# Fitting a nanobody to a cupin surface

The surface this nanobody covers is made of several strands, their neighbouring loops and a short acidic stretch of helix, with aromatic and aliphatic side chains among the polar ones. It belongs to a cupin type-2 domain-containing protein from Candidatus Roizmanbacteria. All structures here are computed, and every verdict on binding is a prediction from a modelled interface, not a measurement.

Target sequence: MFIKKSQSTPIKTDNDSTIWDYPMPSEEQGISYQELNGRLPKKGWYKNIKCHEIFFIISGSATVTIEDETQDANEGDMVIIEPGQKHYGIYQQTKLITITTPNWYDEQCEIIGV

Starting nanobody: EVQLQASGGGFVQPGGSLRLSCAASGYISSRYSTGWFRQAPGKEREFVSAIGSVNPDLTYYADSVKGRFTISRDNSKNTVYLQMNSLRAEDTATYYCAPPFGIYNALDEDNYLYWGQGTQVTVSS

Folding the sequences together gives this model.
Amino acid sequence: MFIKKSQSTPIKTDNDSTIWDYPMPSEEQGISYQELNGRLPKKGWYKNIKCHEIFFIISGSATVTIEDETQDANEGDMVIIEPGQKHYGIYQQTKLITITTPNWYDEQCEIIGV
Amino acid sequence: EVQLQASGGGFVQPGGSLRLSCAASGYISSRYSTGWFRQAPGKEREFVSAIGSVNPDLTYYADSVKGRFTISRDNSKNTVYLQMNSLRAEDTATYYCAPPFGIYNALDEDNYLYWGQGTQVTVSS
């Protein structure tokens, strides 16, 4: 099976960030390509209740806070976020791939601390 | 540019009904929920209703519209509807729909991925 970028769904979260969500053959995993700038989420923290989430940094830089730990992530770095861990990131022209298990859906994701 | 578009607004008398539609101008993912907000002139934007994506039985309503408004989804058309019955003058507003980042955060307008154009609803005798 071959999936082209033209089959992906571009979602603009603001003028500075875009997510391309790719169609998957099953709900066991999800993949998106993202171009991010600024703080995400805008306020508070993301928290996945079900999904394991992996960021792989293709280019640019990010500063990611997971619970009480903050670290920089640069080209080639990987960030792994387990279900239940609150997190946010500050992105500077960051291009990354996000992988989730299972495929991401909004009902399992919360924004907290607002 | 891909945005959710609200439509179906109009002029209606008190006690009347309208059905609003929320559809993408191009695309909508089935894994995103849909929320409705409204804004009257000179007032803050306020939550109206939301419906889940994966669990269509997940529906939420503001207290001011409970029992009068019904949110639903037609999966065959990828469209969310807001049926507004027993309309009152205080329901006059511009109505907006958008995908929240998480259905449980749909009450806070800052938790939405983007906002599209609204549709005007005017309730007057």

Residues are numbered sequentially along each chain, not by an antibody scheme. Each round applies edits to the best nanobody so far, called the current lead.

## CDR3 and CDR1 across the target's strands and loops

True or false: Asn55→Ser with Gly102→Phe strengthens binding to the target? False; predicted binding is essentially unchanged. In CDR2, Ser55 keeps the backbone hydrogen bond to target Glu107 and also bonds through its side chain. In CDR3, Gly102 only grazes the target, whereas Phe102 lies against target Tyr46, Cys109 and Ile111. However, binder Phe101 gives up target Ile111 as it gains Thr13, so the adjacent rings may partly compete for one patch. Neither edit is kept.

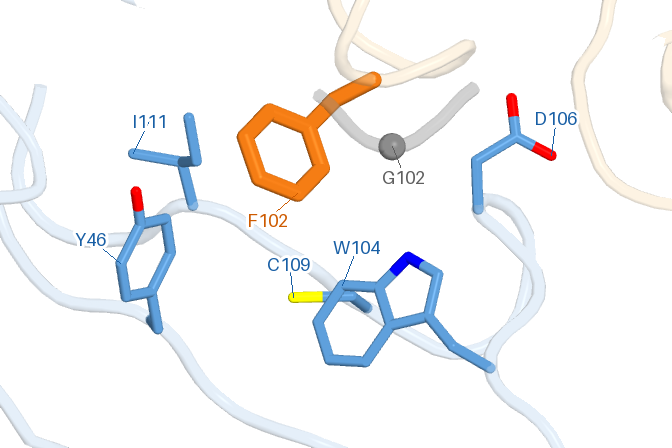
Gly102→Phe beside target Tyr46, Cys109 and Ile111, with the old side chain gray, the new one orange and target residues blue. The close-ups each come from a single predicted structure, whose polar contacts are dashed; some don't hold up in repeat predictions, and the text doesn't count them.

Is the effect of Tyr27→Gln with Asn111→Gly on affinity enhancing, neutral or detrimental? Neutral, as modelled. In CDR1, Tyr27 rests against target Thr9, which glutamine hardly reaches. In CDR3, Gly111 loses the faint contact that asparagine makes with target Ile111. Binder Arg31 also moves its salt bridge from target Asp21 to Glu27. These look like minor losses and an even trade, and the starting design remains the current lead.

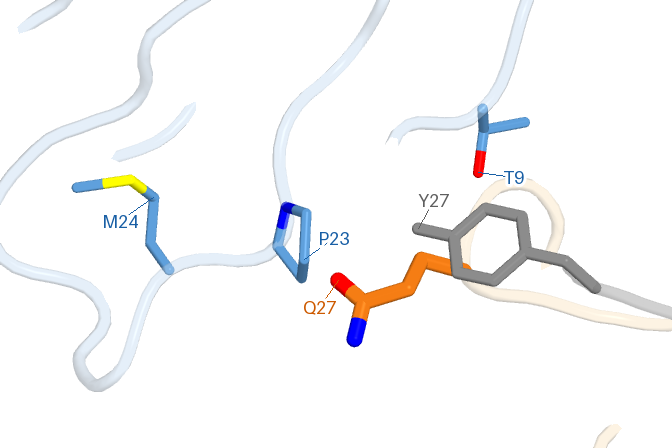
Tyr27→Gln near target Thr9, Pro23 and Met24, with the old binder laid onto the new pose.

What does Phe101→Arg with Gly102→Phe do to binding? It strengthens predicted binding. Phe102 takes over the contacts that Phe101 makes with target Tyr46, Trp104 and Ile111, and adds Cys109. Arg101 hydrogen-bonds to target Thr13 and Tyr46. Since Phe102 brings no clear gain in the first round, the patch seems to suit one ring with a flexible polar neighbour better than two rings. Both edits are carried forward.

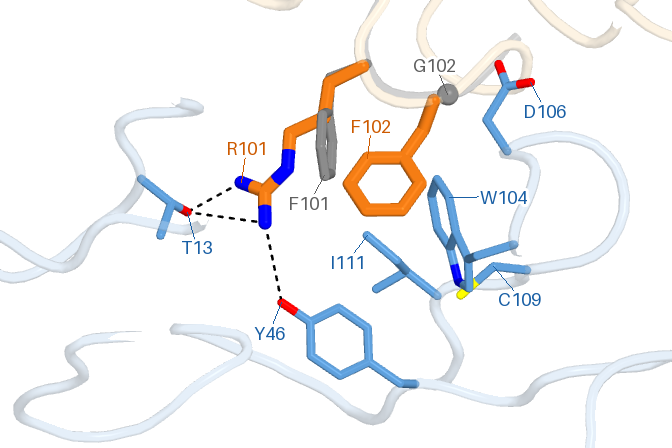
Phe101→Arg and Gly102→Phe among target Thr13, Tyr46, Trp104, Cys109 and Ile111, with the old binder laid onto the new pose.

What's the likely effect of Arg31→His with Tyr114→Glu? Likely no real change in predicted binding. In the current lead, Arg31 of CDR1 leans on target Tyr105. His31 keeps that contact, hydrogen-bonds to target Glu27 and Asn103, and pairs backbone to backbone with Asp106. Binder position 114 has no lasting contact either way, while binder Phe102 loses target Trp104. Extra hydrogen bonds need not mean a net gain, and both edits are set aside.

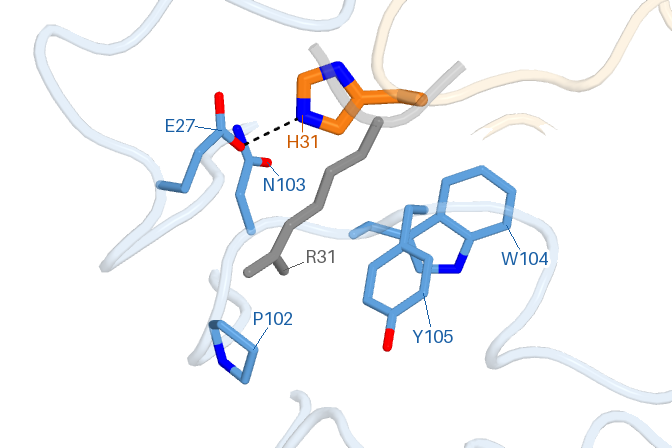
Arg31→His beside target Glu27, Asn103 and Tyr105.

## Around the target's acidic helix

Will Ser53→Ala with Phe102→Tyr let the binder engage the target more strongly? No, far less strongly, the prediction says. In the current lead, Ser53 of CDR2 hydrogen-bonds to target Asp106 and Glu107, and Phe102 covers the largely nonpolar patch. The variant has no reliable placement to inspect. Removing a hydroxyl beside acids and adding one among hydrophobic groups could each be costly. The current lead stands.

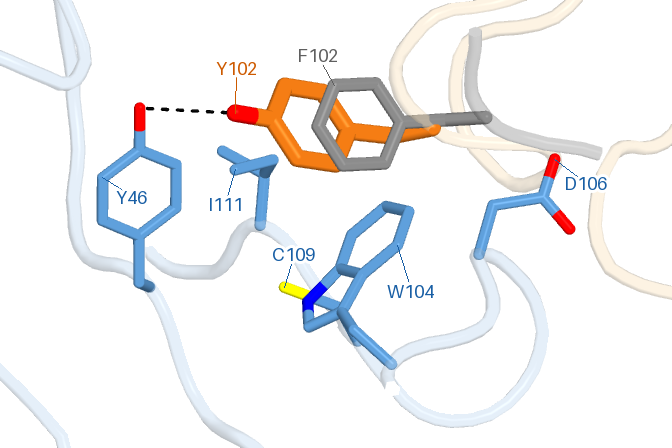
Phe102→Tyr with target Tyr46, Trp104, Cys109 and Ile111.

True or false: Pro100→Tyr with Phe102→Val strengthens binding? False; predicted binding gets much weaker, and the complex is too uncertain to read. Binder Pro100 only brushes target Asp106, and tyrosine may be too bulky for that spot in CDR3. Valine may also be too short to span target Tyr46, Trp104, Cys109 and Ile111 as phenylalanine does. Both edits are dropped.

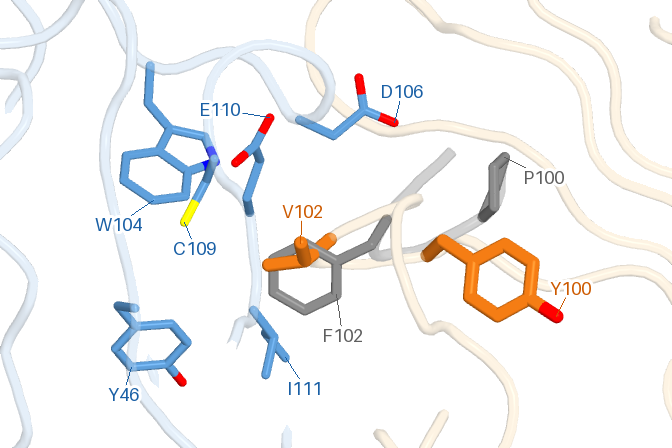
Phe102→Val and Pro100→Tyr near target Tyr46, Trp104, Asp106 and Ile111.

How should Pro100→His with Arg101→Leu be classed: enhancing, neutral or detrimental? Detrimental to modelled affinity. His100, like proline, scarcely meets target Asp106. Leu101 rests on target Ile11 but cannot form arginine's hydrogen bonds to Thr13 and Tyr46. Target Glu107 gains contact with binder Val54 and loses a hydrogen bond from binder Ser53. Lost polar contacts may contribute, as may bulk at position 100. Neither edit stays.

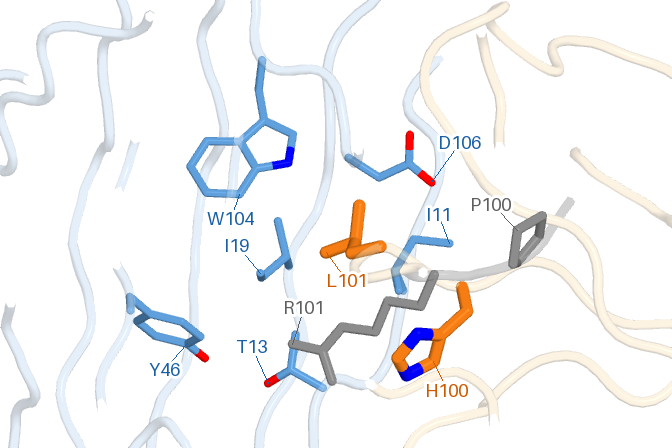
Arg101→Leu and Pro100→His with target Ile11, Thr13, Tyr46 and Asp106.

What does Asn55→Arg with Leu58→Asn do to binding? It weakens predicted binding. Both CDR2 positions face target Glu107. Arg55 keeps the backbone hydrogen bond but forms no salt bridge, despite its complementary charge. Asn58 touches the glutamate as leucine does and adds a hydrogen bond, while binder Ser53 loses its side-chain bond there. The added polarity may merely reshuffle the bonding, and the current lead is retained.

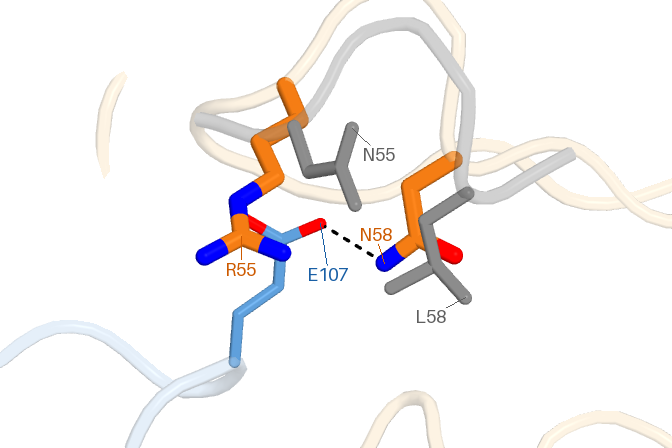
Leu58→Asn and Asn55→Arg around target Glu107.

What's the likely effect of Gly52→Lys with Ser53→Tyr? A large loss in binding is predicted, with no trustworthy arrangement of the complex. In the current lead, Gly52 skims target Glu107 and Ser53 bonds to both Asp106 and Glu107. Large side chains plausibly stop CDR2 from approaching closely enough for its backbone to take part. The edits are discarded.

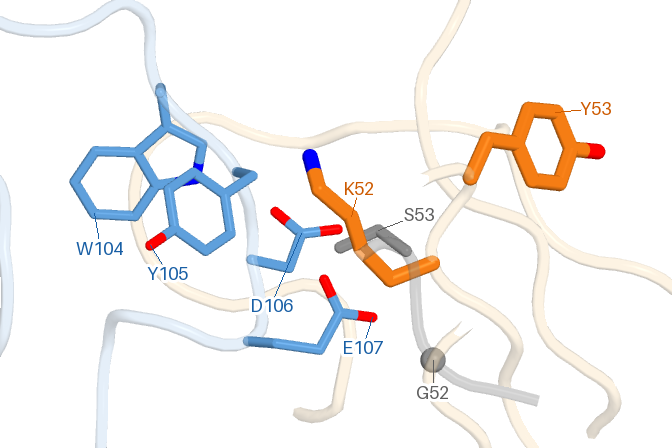
Gly52→Lys and Ser53→Tyr beside target Tyr105, Asp106 and Glu107.

Will Ser33→Ala with Pro100→Tyr let the binder engage more strongly? No, modelled binding is far weaker. Alanine removes the CDR1 hydroxyl that bonds to target Asp106, and tyrosine puts a large ring where proline lightly meets the same acid. The new contacts cannot be read with confidence. Both rounds containing Tyr100 fare very badly, which suggests crowding, although each includes another edit. Nothing is carried forward.

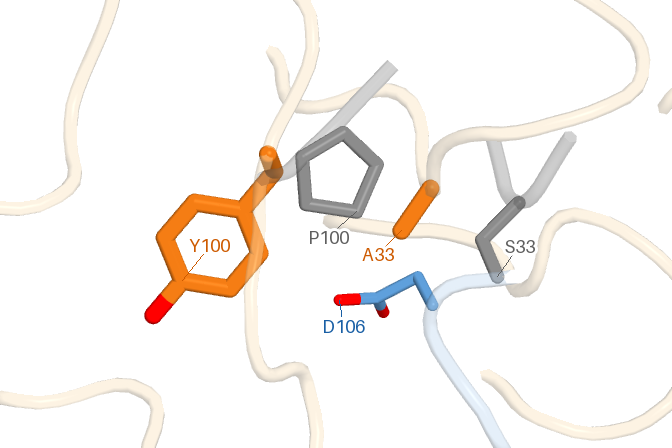
Ser33→Ala and Pro100→Tyr around target Asp106.

True or false: Asn55→Asp with Arg101→His strengthens binding? False; computed binding gets weaker. Asp55 retains the backbone hydrogen bond to target Glu107 but sets a negative charge beside it. His101 lies against target Ile11 and Trp104 in place of arginine's bonds to Thr13 and Tyr46, and binder Ser53 loses a hydrogen bond to target Asp106. Repulsion and lost bonding could both matter. The current lead holds.

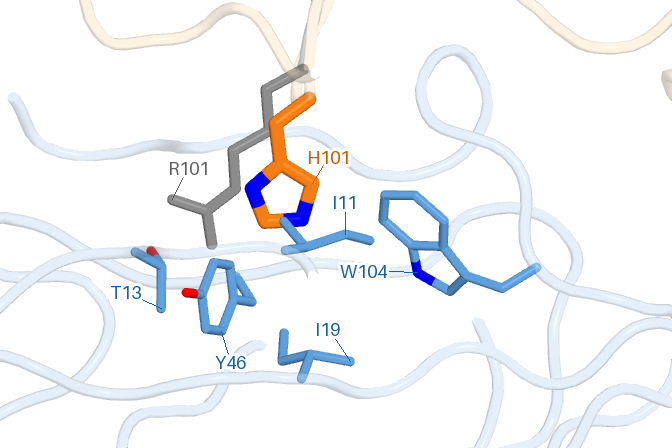
Arg101→His among target Ile11, Thr13, Tyr46 and Trp104.

Is Ser33→Arg with Arg101→Tyr enhancing, neutral or detrimental? Detrimental to predicted affinity. Arg33 turns serine's hydrogen bond with target Asp106 into a salt bridge, while Tyr101 trades arginine's hydrogen bonds for contact with target Ile11. Nearby, binder Ser53 loses a bond to target Asp106, and binder Phe102 and Ile103 come away from target Cys109 and Glu107, respectively. The salt bridge apparently cannot repay this disturbance, and neither edit is kept.

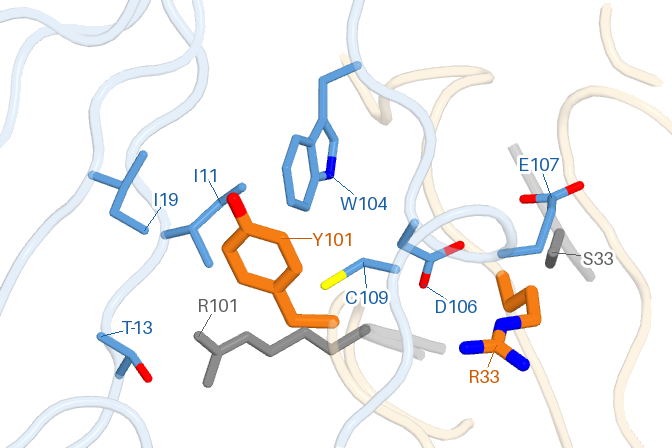
Arg101→Tyr and Ser33→Arg with target Ile11, Asp106, Glu107 and Cys109.

## The target's loops and the adjoining helix

What does Arg31→Val with Ile103→Lys do to binding? It sharply weakens predicted binding, leaving the nanobody's position uncertain. In the current lead, Arg31 lies along target Tyr105, and Ile103 of CDR3 fits against target Asp106 and Glu107, its backbone bonding to the aspartate. Valine may lack the reach, and lysine may fit less well than branched isoleucine despite the nearby acids. Both edits are left behind.

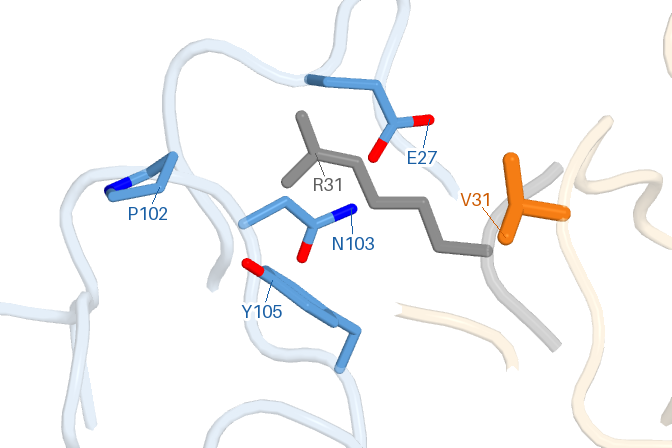
Arg31→Val near target Glu27, Asn103 and Tyr105, with the variant laid onto the earlier design's pose.

What's the likely effect of Tyr27→Leu with Gly52→Asn? Likely a large loss in modelled binding. Before the edits, binder Tyr27 only grazes target Gln7, as binder Gly52 does target Glu107; afterwards, no dependable complex emerges. Such light contacts do not explain the loss, though glycine may provide space or a backbone shape that asparagine cannot. The current lead is unchanged.

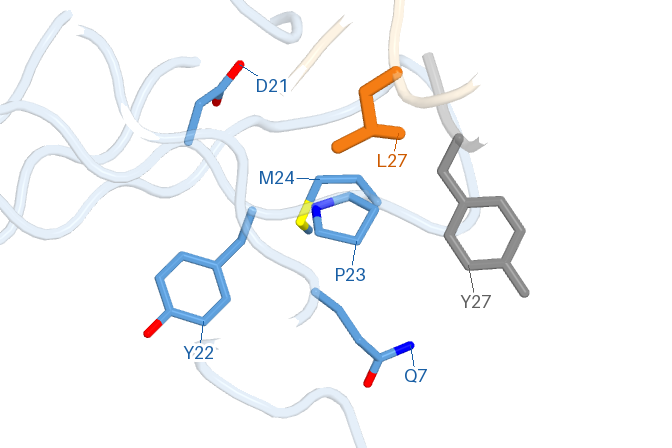
Tyr27→Leu near target Gln7, Asp21 and Pro23, with the variant laid onto the earlier design's pose.

Will Arg31→His with Pro100→Gly let the binder engage more strongly? Yes, far more strongly, by prediction. His31 again keeps target Tyr105 and adds hydrogen bonds to Glu27, Asn103 and the backbone of Asp106. Gly100, like proline, hardly meets target Asp106. Binder Tyr27 now settles against target Asp21 and Pro23 and bonds to the aspartate, while binder Ser33, Ser53 and Arg101 lose hydrogen bonds to target Asp106, Glu107 and Thr13, respectively.

Because His31 brings no clear gain alongside Glu114, glycine may be what tips the balance, perhaps by letting CDR3 relax, but it is never tested alone. Both edits enter the current lead.

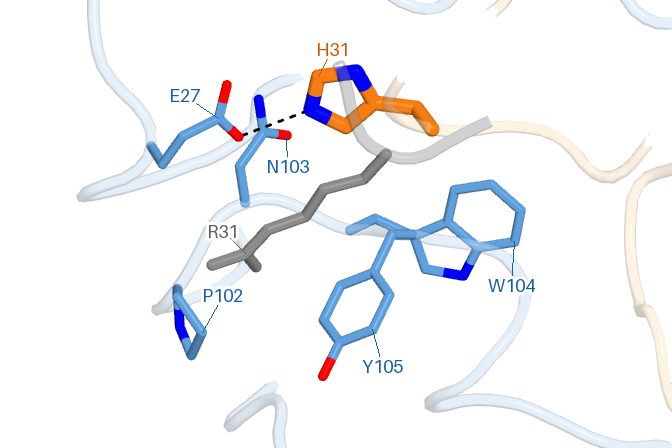
Arg31→His with target Glu27, Asn103, Trp104 and Tyr105.

True or false: Gly52→Lys with Val54→Lys strengthens binding? False; predicted binding gets much weaker, and the variant cannot be placed reliably. In the current lead, Gly52 sits just within reach of target Asp106 and Glu107, while Val54 nestles against target Tyr105 and Glu107 and bonds to the latter through its backbone. Lysines complement the charge here but probably not the available space. Neither edit is adopted.

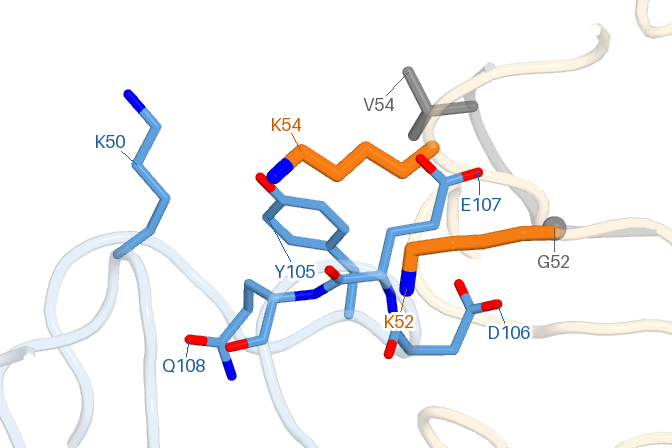
Val54→Lys and Gly52→Lys near target Tyr105, Asp106 and Glu107, with the variant laid onto the earlier design's pose.

## The whole interface

The best design carries Arg31→His, Pro100→Gly, Phe101→Arg and Gly102→Phe. It is predicted to bind far better than the start, and its interface is modelled with confidence.

Final nanobody: EVQLQASGGGFVQPGGSLRLSCAASGYISSHYSTGWFRQAPGKEREFVSAIGSVNPDLTYYADSVKGRFTISRDNSKNTVYLQMNSLRAEDTATYYCAPGRFIYNALDEDNYLYWGQGTQVTVSS

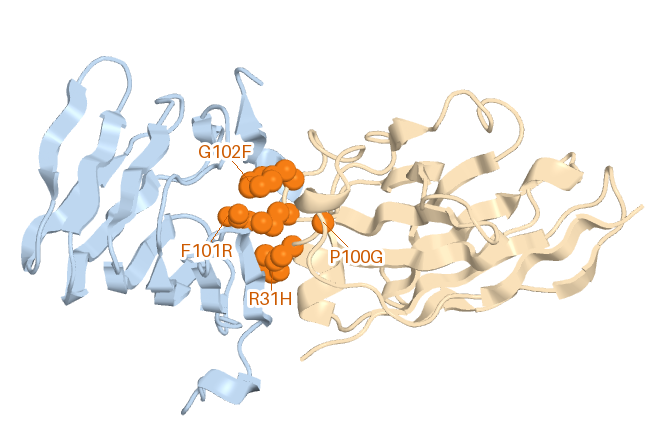
The final complex, with the target pale blue, the binder pale orange and side chains that differ from the start as orange spheres.

The predictions favor a close fit around target Asp106 and Glu107, held largely by backbone hydrogen bonds from binder Ser33, Ser53, Val54 and Asn55, with binder Leu58, Ile103 and Tyr104 alongside. They favor phenylalanine at binder position 102 over target Tyr46, Cys109 and Ile111. Arginine is the preferred neighbour at 101, although it ends up simply resting on target Ile11, so its earlier hydrogen bonds may not be the reason. In CDR1, the favored design has His31 bonding to target Glu27 and Asn103, and Tyr27 and Tyr32 bonding to target Asp21, combined with glycine at position 100 in CDR3.

Since the edits come in pairs, advice on any single position is an inference. Still, the predictions favor keeping binder positions 52 and 100 as glycine, 33 and 53 small and polar, and 54 and 103 compact and hydrophobic. They argue against shrinking or hydroxylating binder Phe102, setting an acid beside target Glu107, or crowding the acidic helix with lysine and arginine for the sake of charge.